# A minibinder against a Sphingomonas DUF6894 domain-containing protein

Target sequence: MAHYYLNLINGYGFTPDQEGEDFPDLDAARERAKESVRSILSDEIKSAGLINLRGRIDIADHRGAVVTTLPFRDAIELKLDDSPPEREAK

Starting binder, 92 residues: SKLEEALDALKKLAKEMKTKSKQISRKLEQHATLFEAFIKKYNDGDDEEARRLQKELITKLHQALHLAIFKGFKDAREVISAVIQEVEAQNQ

Backbone model:
């Protein structure tokens, strides 16, 4: 278990997480950050038809050092052309 | 009014959040004070100041919304979203 802070930087400014949360590891904190970005983007799509990828989450440790960064674009996958979708191989 | 109902919902949420997140509770109390100032200027017909306060309030409420999302507080997320919608509706 380690304590991480998920700090948001976007069009509404800087939103620090002053309390943080315990996660099993950094990968778990990063997955939570991805889920949070997806929730923010989903709300903006619903309310305004907007996909605004200008932003990131900085994940900081207990000392305040940024140990990793998640840009909004890394939380999602975009497919932007008119080509028919390929059959998914799994 | 719908604005006053939204303000009351925000104040109630701030009180409920005191035991869940001190950061969110404190932010919501500050936003309720800003919301009161907005309503006063809106009712006074001071349109320039009301619009300025509205923009500031909407920005602050989105910051609180995003914290609620990060911390997994579903009920807080829903209340804050509804408050944002009501505040934005007055900009028509």
């Amino acid at each position: 278990m380690a304590h991480y802070y998920l700090n948001l930087i976007n069009g509404y400014g800087f939103t620090p997480d002053q309390e943080g949360e315990d996660f099993p590891d950094l990968d778990a904190a990063r997955e939570r950050a991805k889920e949070s970005v997806r929730s923010i983007l989903s709300d903006e799509i619903k309310s305004a038809g907007l996909i605004n990828l200008r932003g990131r989450i900085d994940i900081a440790d207990h000392r305040g050092a940024v140990v990793t960064t998640l840009p909004f674009r890394d939380a999602i996958e975009l497919k932007l052309d008119d080509s028919p979708p390929e059959r998914e191989a799994k | 009014s719908k604005l006053e109902e939204a303000l009351d919902a925000l104040k109630k949420l701030a009180k409920e959040m005191k035991t869940k997140s001190k950061q969110i509770s404190r932010k919501l109390e500050q936003h309720a004070t800003l919301f009161e100032a907005f309503i006063k200027k809106y009712n006074d017909g001071d349109d320039e100041e009301a619009r300025r306060l509205q923009k500031e309030l909407i920005t602050k409420l989105h910051q609180a919304l995003h914290l609620a999302i990060f911390k997994g507080f579903k009920d807080a997320r829903e209340v804050i979203s509804a408050v944002i919608q009501e505040v934005e509706a007055q900009n028509q």

The site spans a helical face of the target (Arg32 to Asp43), strand residues including Leu6, Leu8 and Ile57, and loop residues from Tyr12 to Gly20. The binder meets it mainly with helix 3 and the start of helix 2. All structures and binding outcomes here are computed, with no affinity measurements behind them.

Each design makes one or more changes to the binder and is compared with the parent, the best design so far.

## The edges of the interface

Is the predicted effect of Gln85→Arg on affinity positive, negative or null? Essentially null, so the parent stays. Neither side chain makes a steady target contact from this spot on helix 4.

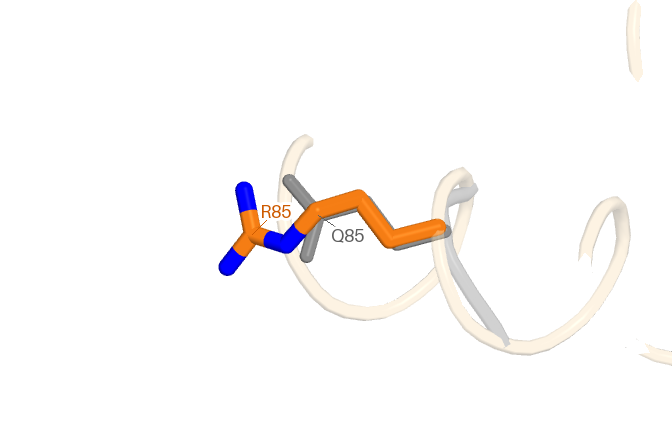
Gln85→Arg, with no target residue near enough to draw; close-ups show old side chains gray, new ones orange and target residues blue. Each close-up shows one of several predicted models, with close polar atoms joined by dashes; the discussion ignores those that don't recur across predictions.

Would Glu5→Lys + Gln23→Pro + His62→Lys help or hurt the modelled interaction? Hurt. Pro23 still touches target Gln18 and Glu19, but the hydrogen bonds that binder residues 22 and 23 make to that loop disappear. Lys62 rests on target Tyr12 without histidine's hydrogen bond, and position 5 makes no steady contact. Either loss could contribute.

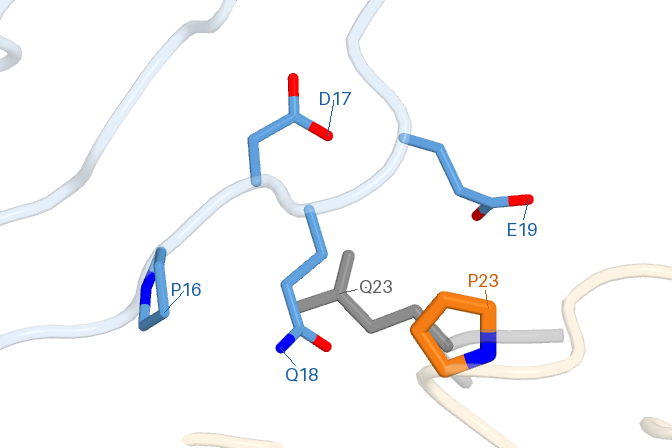
Gln23→Pro beside target Pro16, Asp17, Gln18 and Glu19.

What is the verdict on His62→Arg: tighter, looser or the same predicted binding? Looser. Arginine keeps the packing on target Tyr12 but drops the hydrogen bond. It pairs with target Asp43 while binder Arg77 loses that partner, so the new salt bridge is only an exchange.

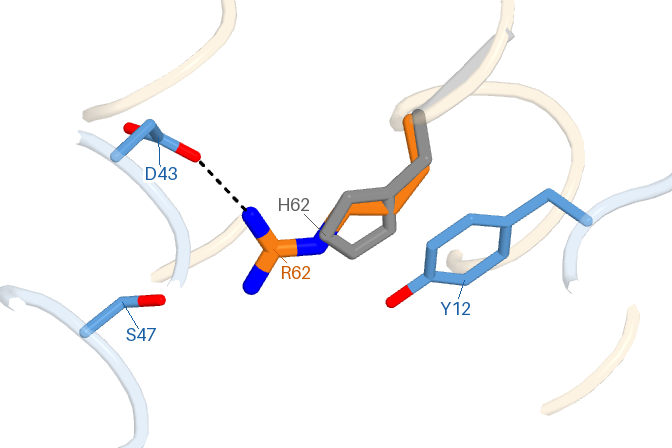
His62→Arg with target Tyr12, Asp43 and Ser47.

Does Ser21→Trp have a positive, negative or null effect on computed affinity? Strongly negative. The serine, in the loop before helix 2, hydrogen-bonds to target Glu19. Tryptophan merely leans on it, and binder Gln23 loses its own contacts with Glu19. A small polar side chain probably suits this spot better.

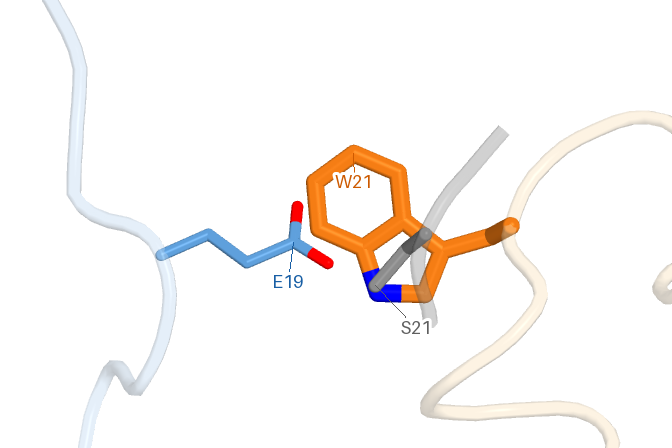
Ser21→Trp next to target Glu19.

## Helix 3 and the loop that follows

Is His66→Tyr expected to help or hurt? Neither, really, and the parent stays. Both rings lie against target Leu8, Tyr12 and Ile40. Tyrosine adds a hydrogen bond to target Asn10, perhaps offset as binder Ile69 and Phe70 lose some packing on the target helix.

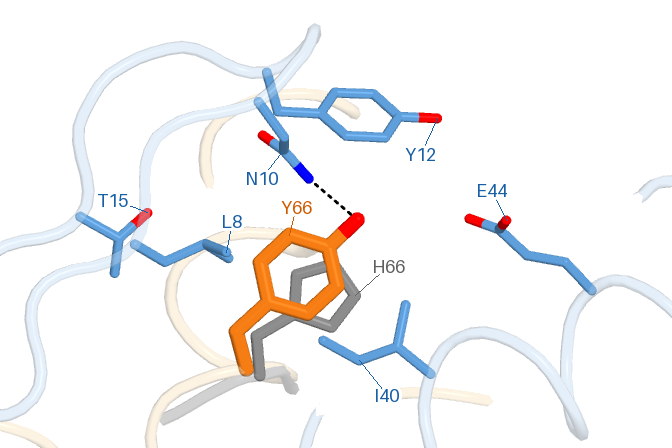
His66→Tyr among target Leu8, Asn10, Tyr12, Thr15, Ile40 and Glu44.

Is binding predicted to be tighter, looser or the same with His62→Leu + Leu65→Asn + Arg77→Leu? Much looser, with no reliable placement on the target. Leucines can supply neither His62's hydrogen bond to target Tyr12 nor Arg77's salt bridge to target Asp43, a residue the parent's Leu65 only grazes. The changes cannot be judged separately.

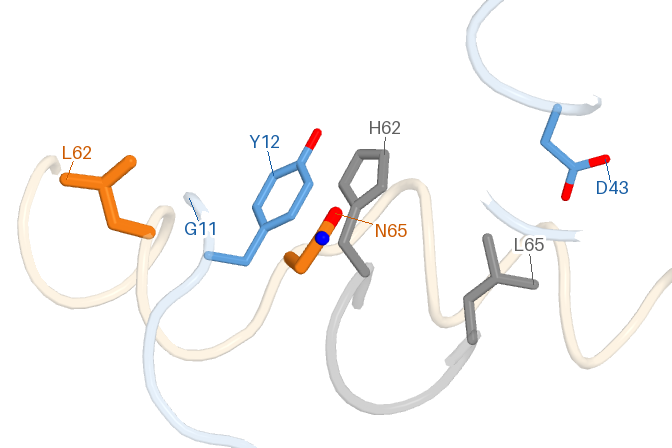
Leu65→Asn and His62→Leu, laid onto the parent's pose near target Gly11, Tyr12 and Asp43.

Is the modelled effect of His66→Ser + Gly72→Arg + Glu88→Val positive, negative or null? Positive, and this design becomes the parent. Ser66 gives up most of the ring's packing, just brushing target Leu8 and Ile40. Arg72, in the loop after helix 3, forms a salt bridge with target Glu35 and lies against target Arg32 despite their like charges. Val88 has no steady contact. The bridge is a plausible gain, but no change is isolated.

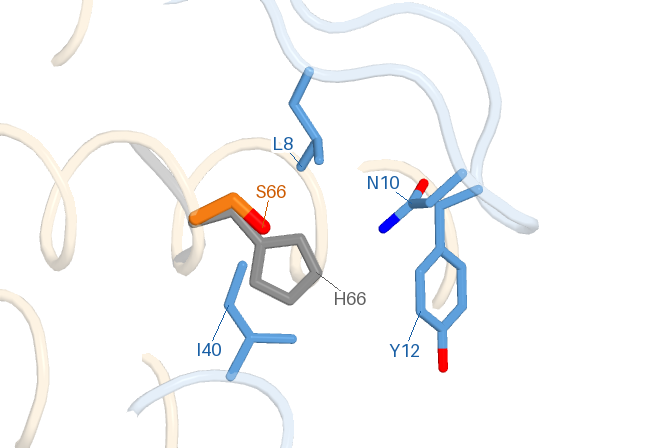
His66→Ser with target Leu8, Asn10, Tyr12 and Ile40.

Would His62→Arg help or hurt predicted binding in this new parent? Hurt, badly. This time arginine keeps both the packing and the hydrogen bond at target Tyr12, and also bonds to target Ser47. The contacts do not explain the drop; histidine's compact ring may simply fit better.

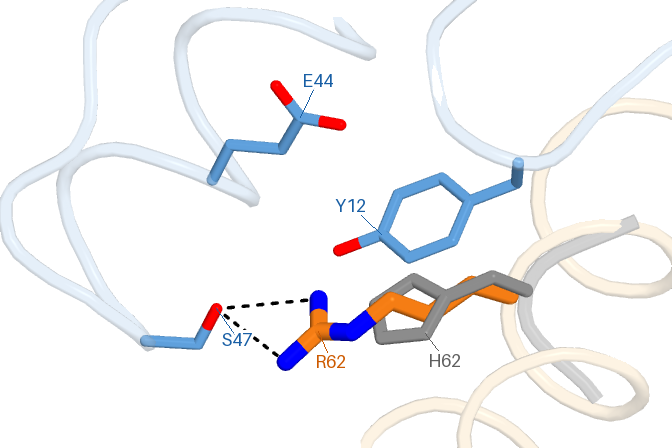
His62→Arg with target Tyr12, Glu44 and Ser47.

What is the computed verdict on Phe70→Ile: tighter, looser or the same? Tighter, and the change is carried forward. Phenylalanine touches target Leu6, Leu8, Ser36, Ile40 and Ile57. Isoleucine keeps Leu6 and Ile57, along with the backbone hydrogen bond to target Arg32. Nearby, binder Ser66 settles on target Ile40, Ile69 regains target Ser39, and Leu67 shifts from target Thr15 to Asp17. The smaller hydrophobic side chain may let helix 3 seat better.

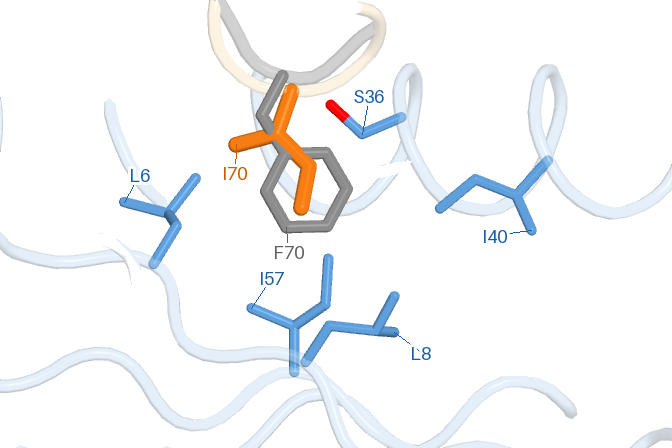
Phe70→Ile among target Leu6, Leu8, Ser36, Ile40 and Ile57.

Is the predicted effect of Leu67→Gln positive, negative or null? Strongly negative, leaving no dependable binding pose. The parent's leucine packs against Asp17 in the target loop. A flexible, polar amide is probably a poor substitute for that nonpolar surface.

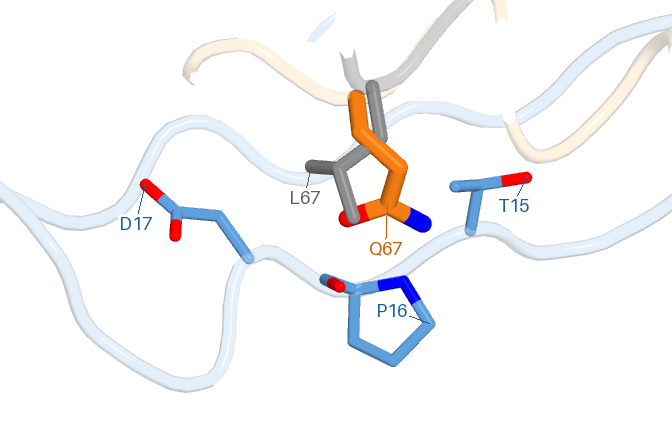
Leu67→Gln, laid onto the parent's pose beside target Thr15, Pro16 and Asp17.

Would Ile70→Asn help or hurt the modelled interaction? Hurt. Asparagine hydrogen-bonds to target Ser36 and the backbone of Leu6, but gives up the packing on Leu6 and Ile57 and the backbone bond to Arg32. Polar bonds seem not to repay lost contact in this largely hydrophobic pocket.

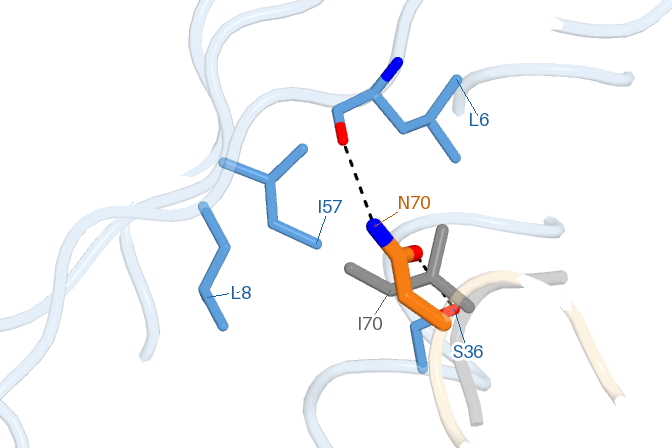
Ile70→Asn with target Leu6, Leu8, Ser36 and Ile57.

Should Gln23→Thr + Thr59→Val + Ile70→Leu give tighter, looser or the same binding? Much looser, by prediction. Thr23 trades hydrogen bonds to the backbone of target Pro16 and Gln18 for a bond to Glu19. Val59 packs on target Tyr12 as threonine does. Leu70 leaves target Leu6, Ile57 and Arg32 for Ser36. Positions 23 and 70 are both suspects.

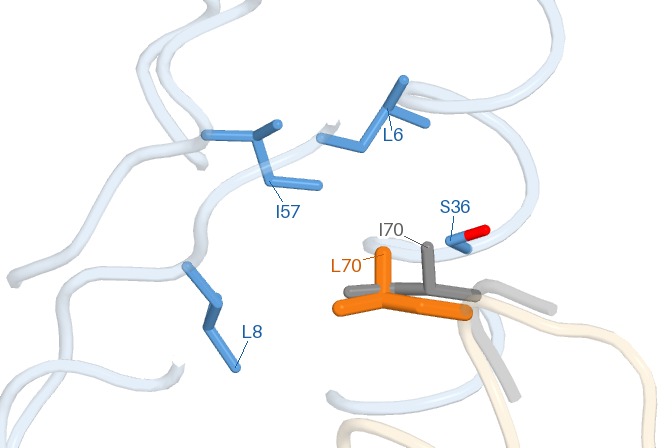
Ile70→Leu with target Leu6, Leu8, Ser36 and Ile57.

Is the effect of Ser21→Lys + Ile70→Tyr + Arg77→Ala on computed affinity positive, negative or null? Strongly negative, and the binder's position becomes uncertain. The design removes the serine that bonds to target Glu19, puts a large polar ring in the pocket by target Leu6, and deletes the charge paired with target Asp43. Any of these could matter.

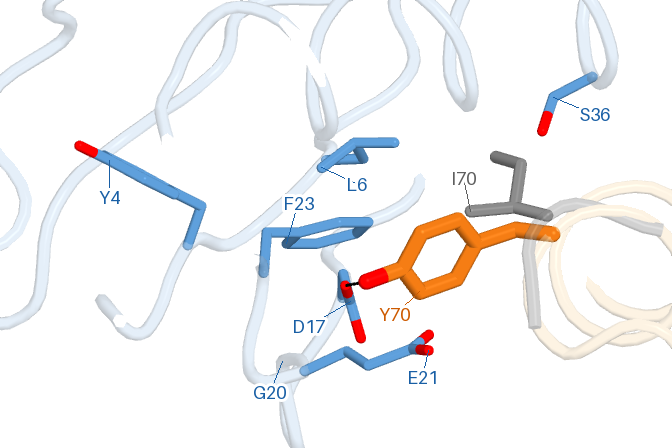
Ile70→Tyr with target Tyr4, Leu6, Asp17, Gly20, Glu21, Phe23 and Ser36.

Is Arg72→Met expected to help or hurt? Hurt, severely, with no trustworthy pose remaining. Methionine cannot make arginine's salt bridge to target Glu35. Yet the starting design docks with glycine here, so the trouble may also lie in placing a long nonpolar chain beside target Arg32 and Glu35.

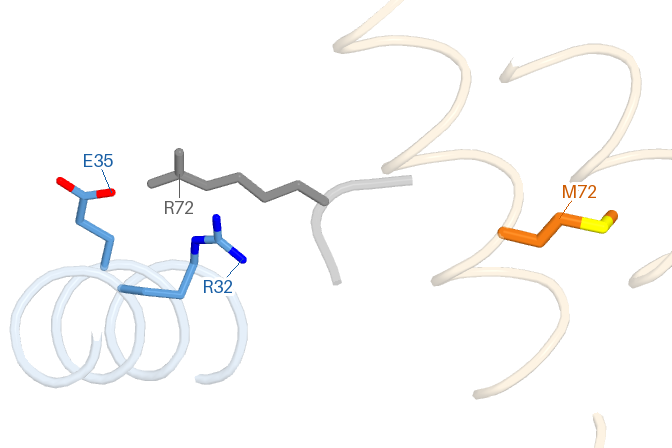
Arg72→Met, laid onto the parent's pose near target Arg32 and Glu35.

## Around the central helix

What is the verdict on Leu65→Tyr + Arg72→Gly + Arg77→Lys: tighter, looser or the same predicted binding? About the same, so the parent stays. Gly72 abandons target Arg32 and Glu35. Tyr65 packs on and hydrogen-bonds to target Asp43, which leucine hardly reaches, while Lys77 preserves the salt bridge there. Gains and losses may cancel, but Arg72 is evidently dispensable in this combination.

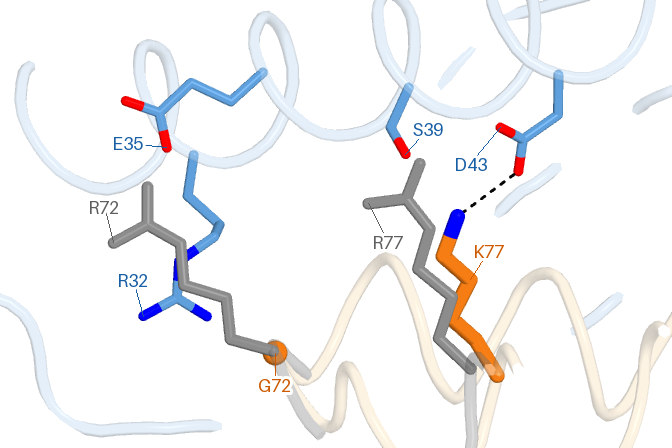
Arg77→Lys and Arg72→Gly with target Arg32, Glu35, Ser39 and Asp43.

Is the modelled effect of Ala37→Lys positive, negative or null? Null, or nearly so, and the change is not kept. This helix 2 position has no steady target contact with either side chain.

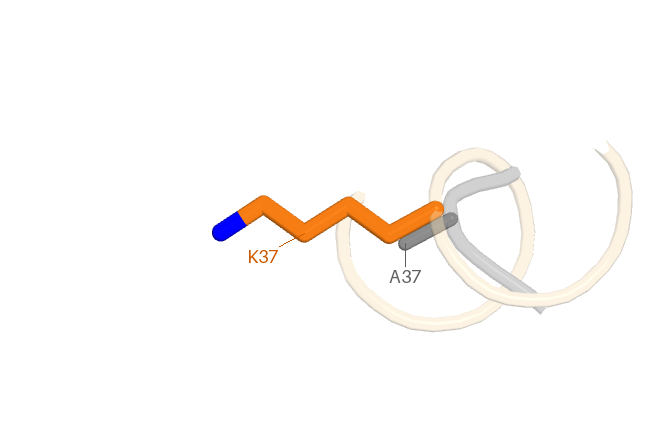
Ala37→Lys, with no target residue near enough to draw.

Would His62→Met + Ile70→Leu + Arg77→Lys help or hurt predicted binding? Hurt, by a wide margin. Met62 touches target Tyr12 without a hydrogen bond. Leu70 keeps target Leu6 and Arg32 but exchanges Ile57 for Ser36, and binder Ser66 comes off target Ile40. Lys77 retains its bridge to target Asp43, which makes the other changes likelier causes.

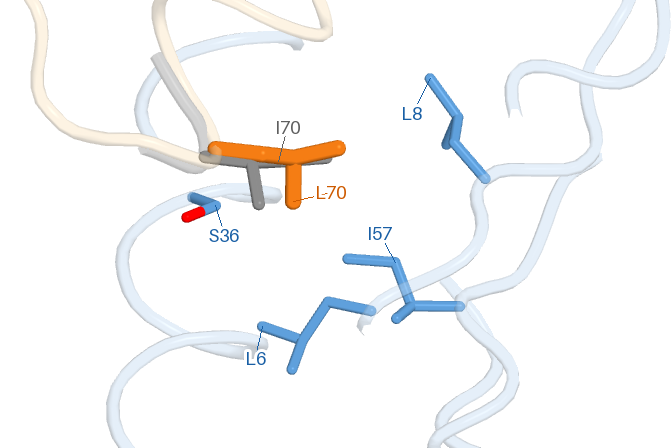
Ile70→Leu with target Leu6, Leu8, Ser36 and Ile57.

Is computed binding tighter, looser or the same with Ser21→Met? Much looser, with no reliable docking. Methionine lacks the hydroxyl that bonds to target Glu19. As with tryptophan, added bulk and a missing hydrogen bond are both plausible causes.

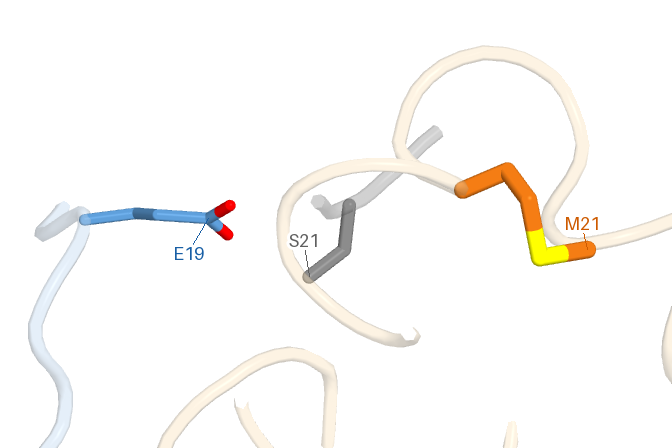
Ser21→Met, laid onto the parent's pose beside target Glu19.

## What the target wants

The best design carries His66→Ser + Phe70→Ile + Gly72→Arg + Glu88→Val. It is predicted to bind far better than the start, with a confidently modelled interface.

Its sequence: SKLEEALDALKKLAKEMKTKSKQISRKLEQHATLFEAFIKKYNDGDDEEARRLQKELITKLHQALSLAIIKRFKDAREVISAVIQEVVAQNQ

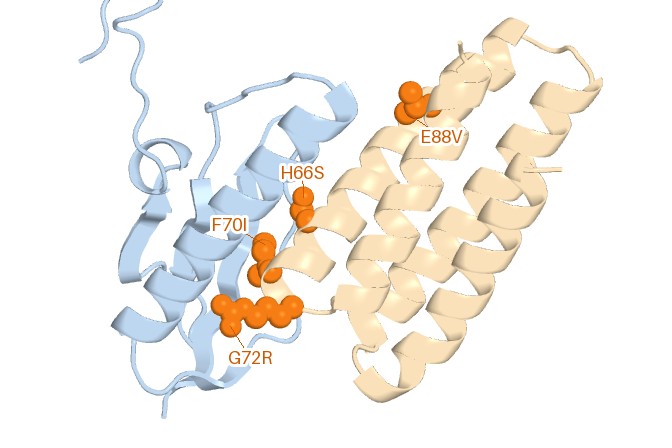
The final complex, with the target pale blue, the binder pale orange and side chains that differ from the start as orange spheres.

On binder helix 3, the predictions favor a compact hydrophobic residue at 70, reaching target Leu6 and Ile57. Isoleucine beats phenylalanine and asparagine, while leucine and tyrosine appear only in poor combinations. They also favor leucine at 67 against the target loop and histidine at 62 against target Tyr12. Position 66 accepts a ring or, with accompanying changes, serine.

At the edges, they favor a small hydrogen-bonding Ser21 facing target Glu19 and, less certainly, Gln23 bonding to that loop's backbone. The best design also pairs binder Lys71 with target Asp17, Arg72 with Glu35, and Arg77 with Asp43. Lys71 is never varied, and glycine at 72 and lysine at 77 are tolerated together alongside Tyr65.

The predictions argue against bulky nonpolar residues at 21, arginine at 62, glutamine at 67, asparagine at 70 and methionine at 72. The changes at 37 and 85, away from the interface, offer no clear gain.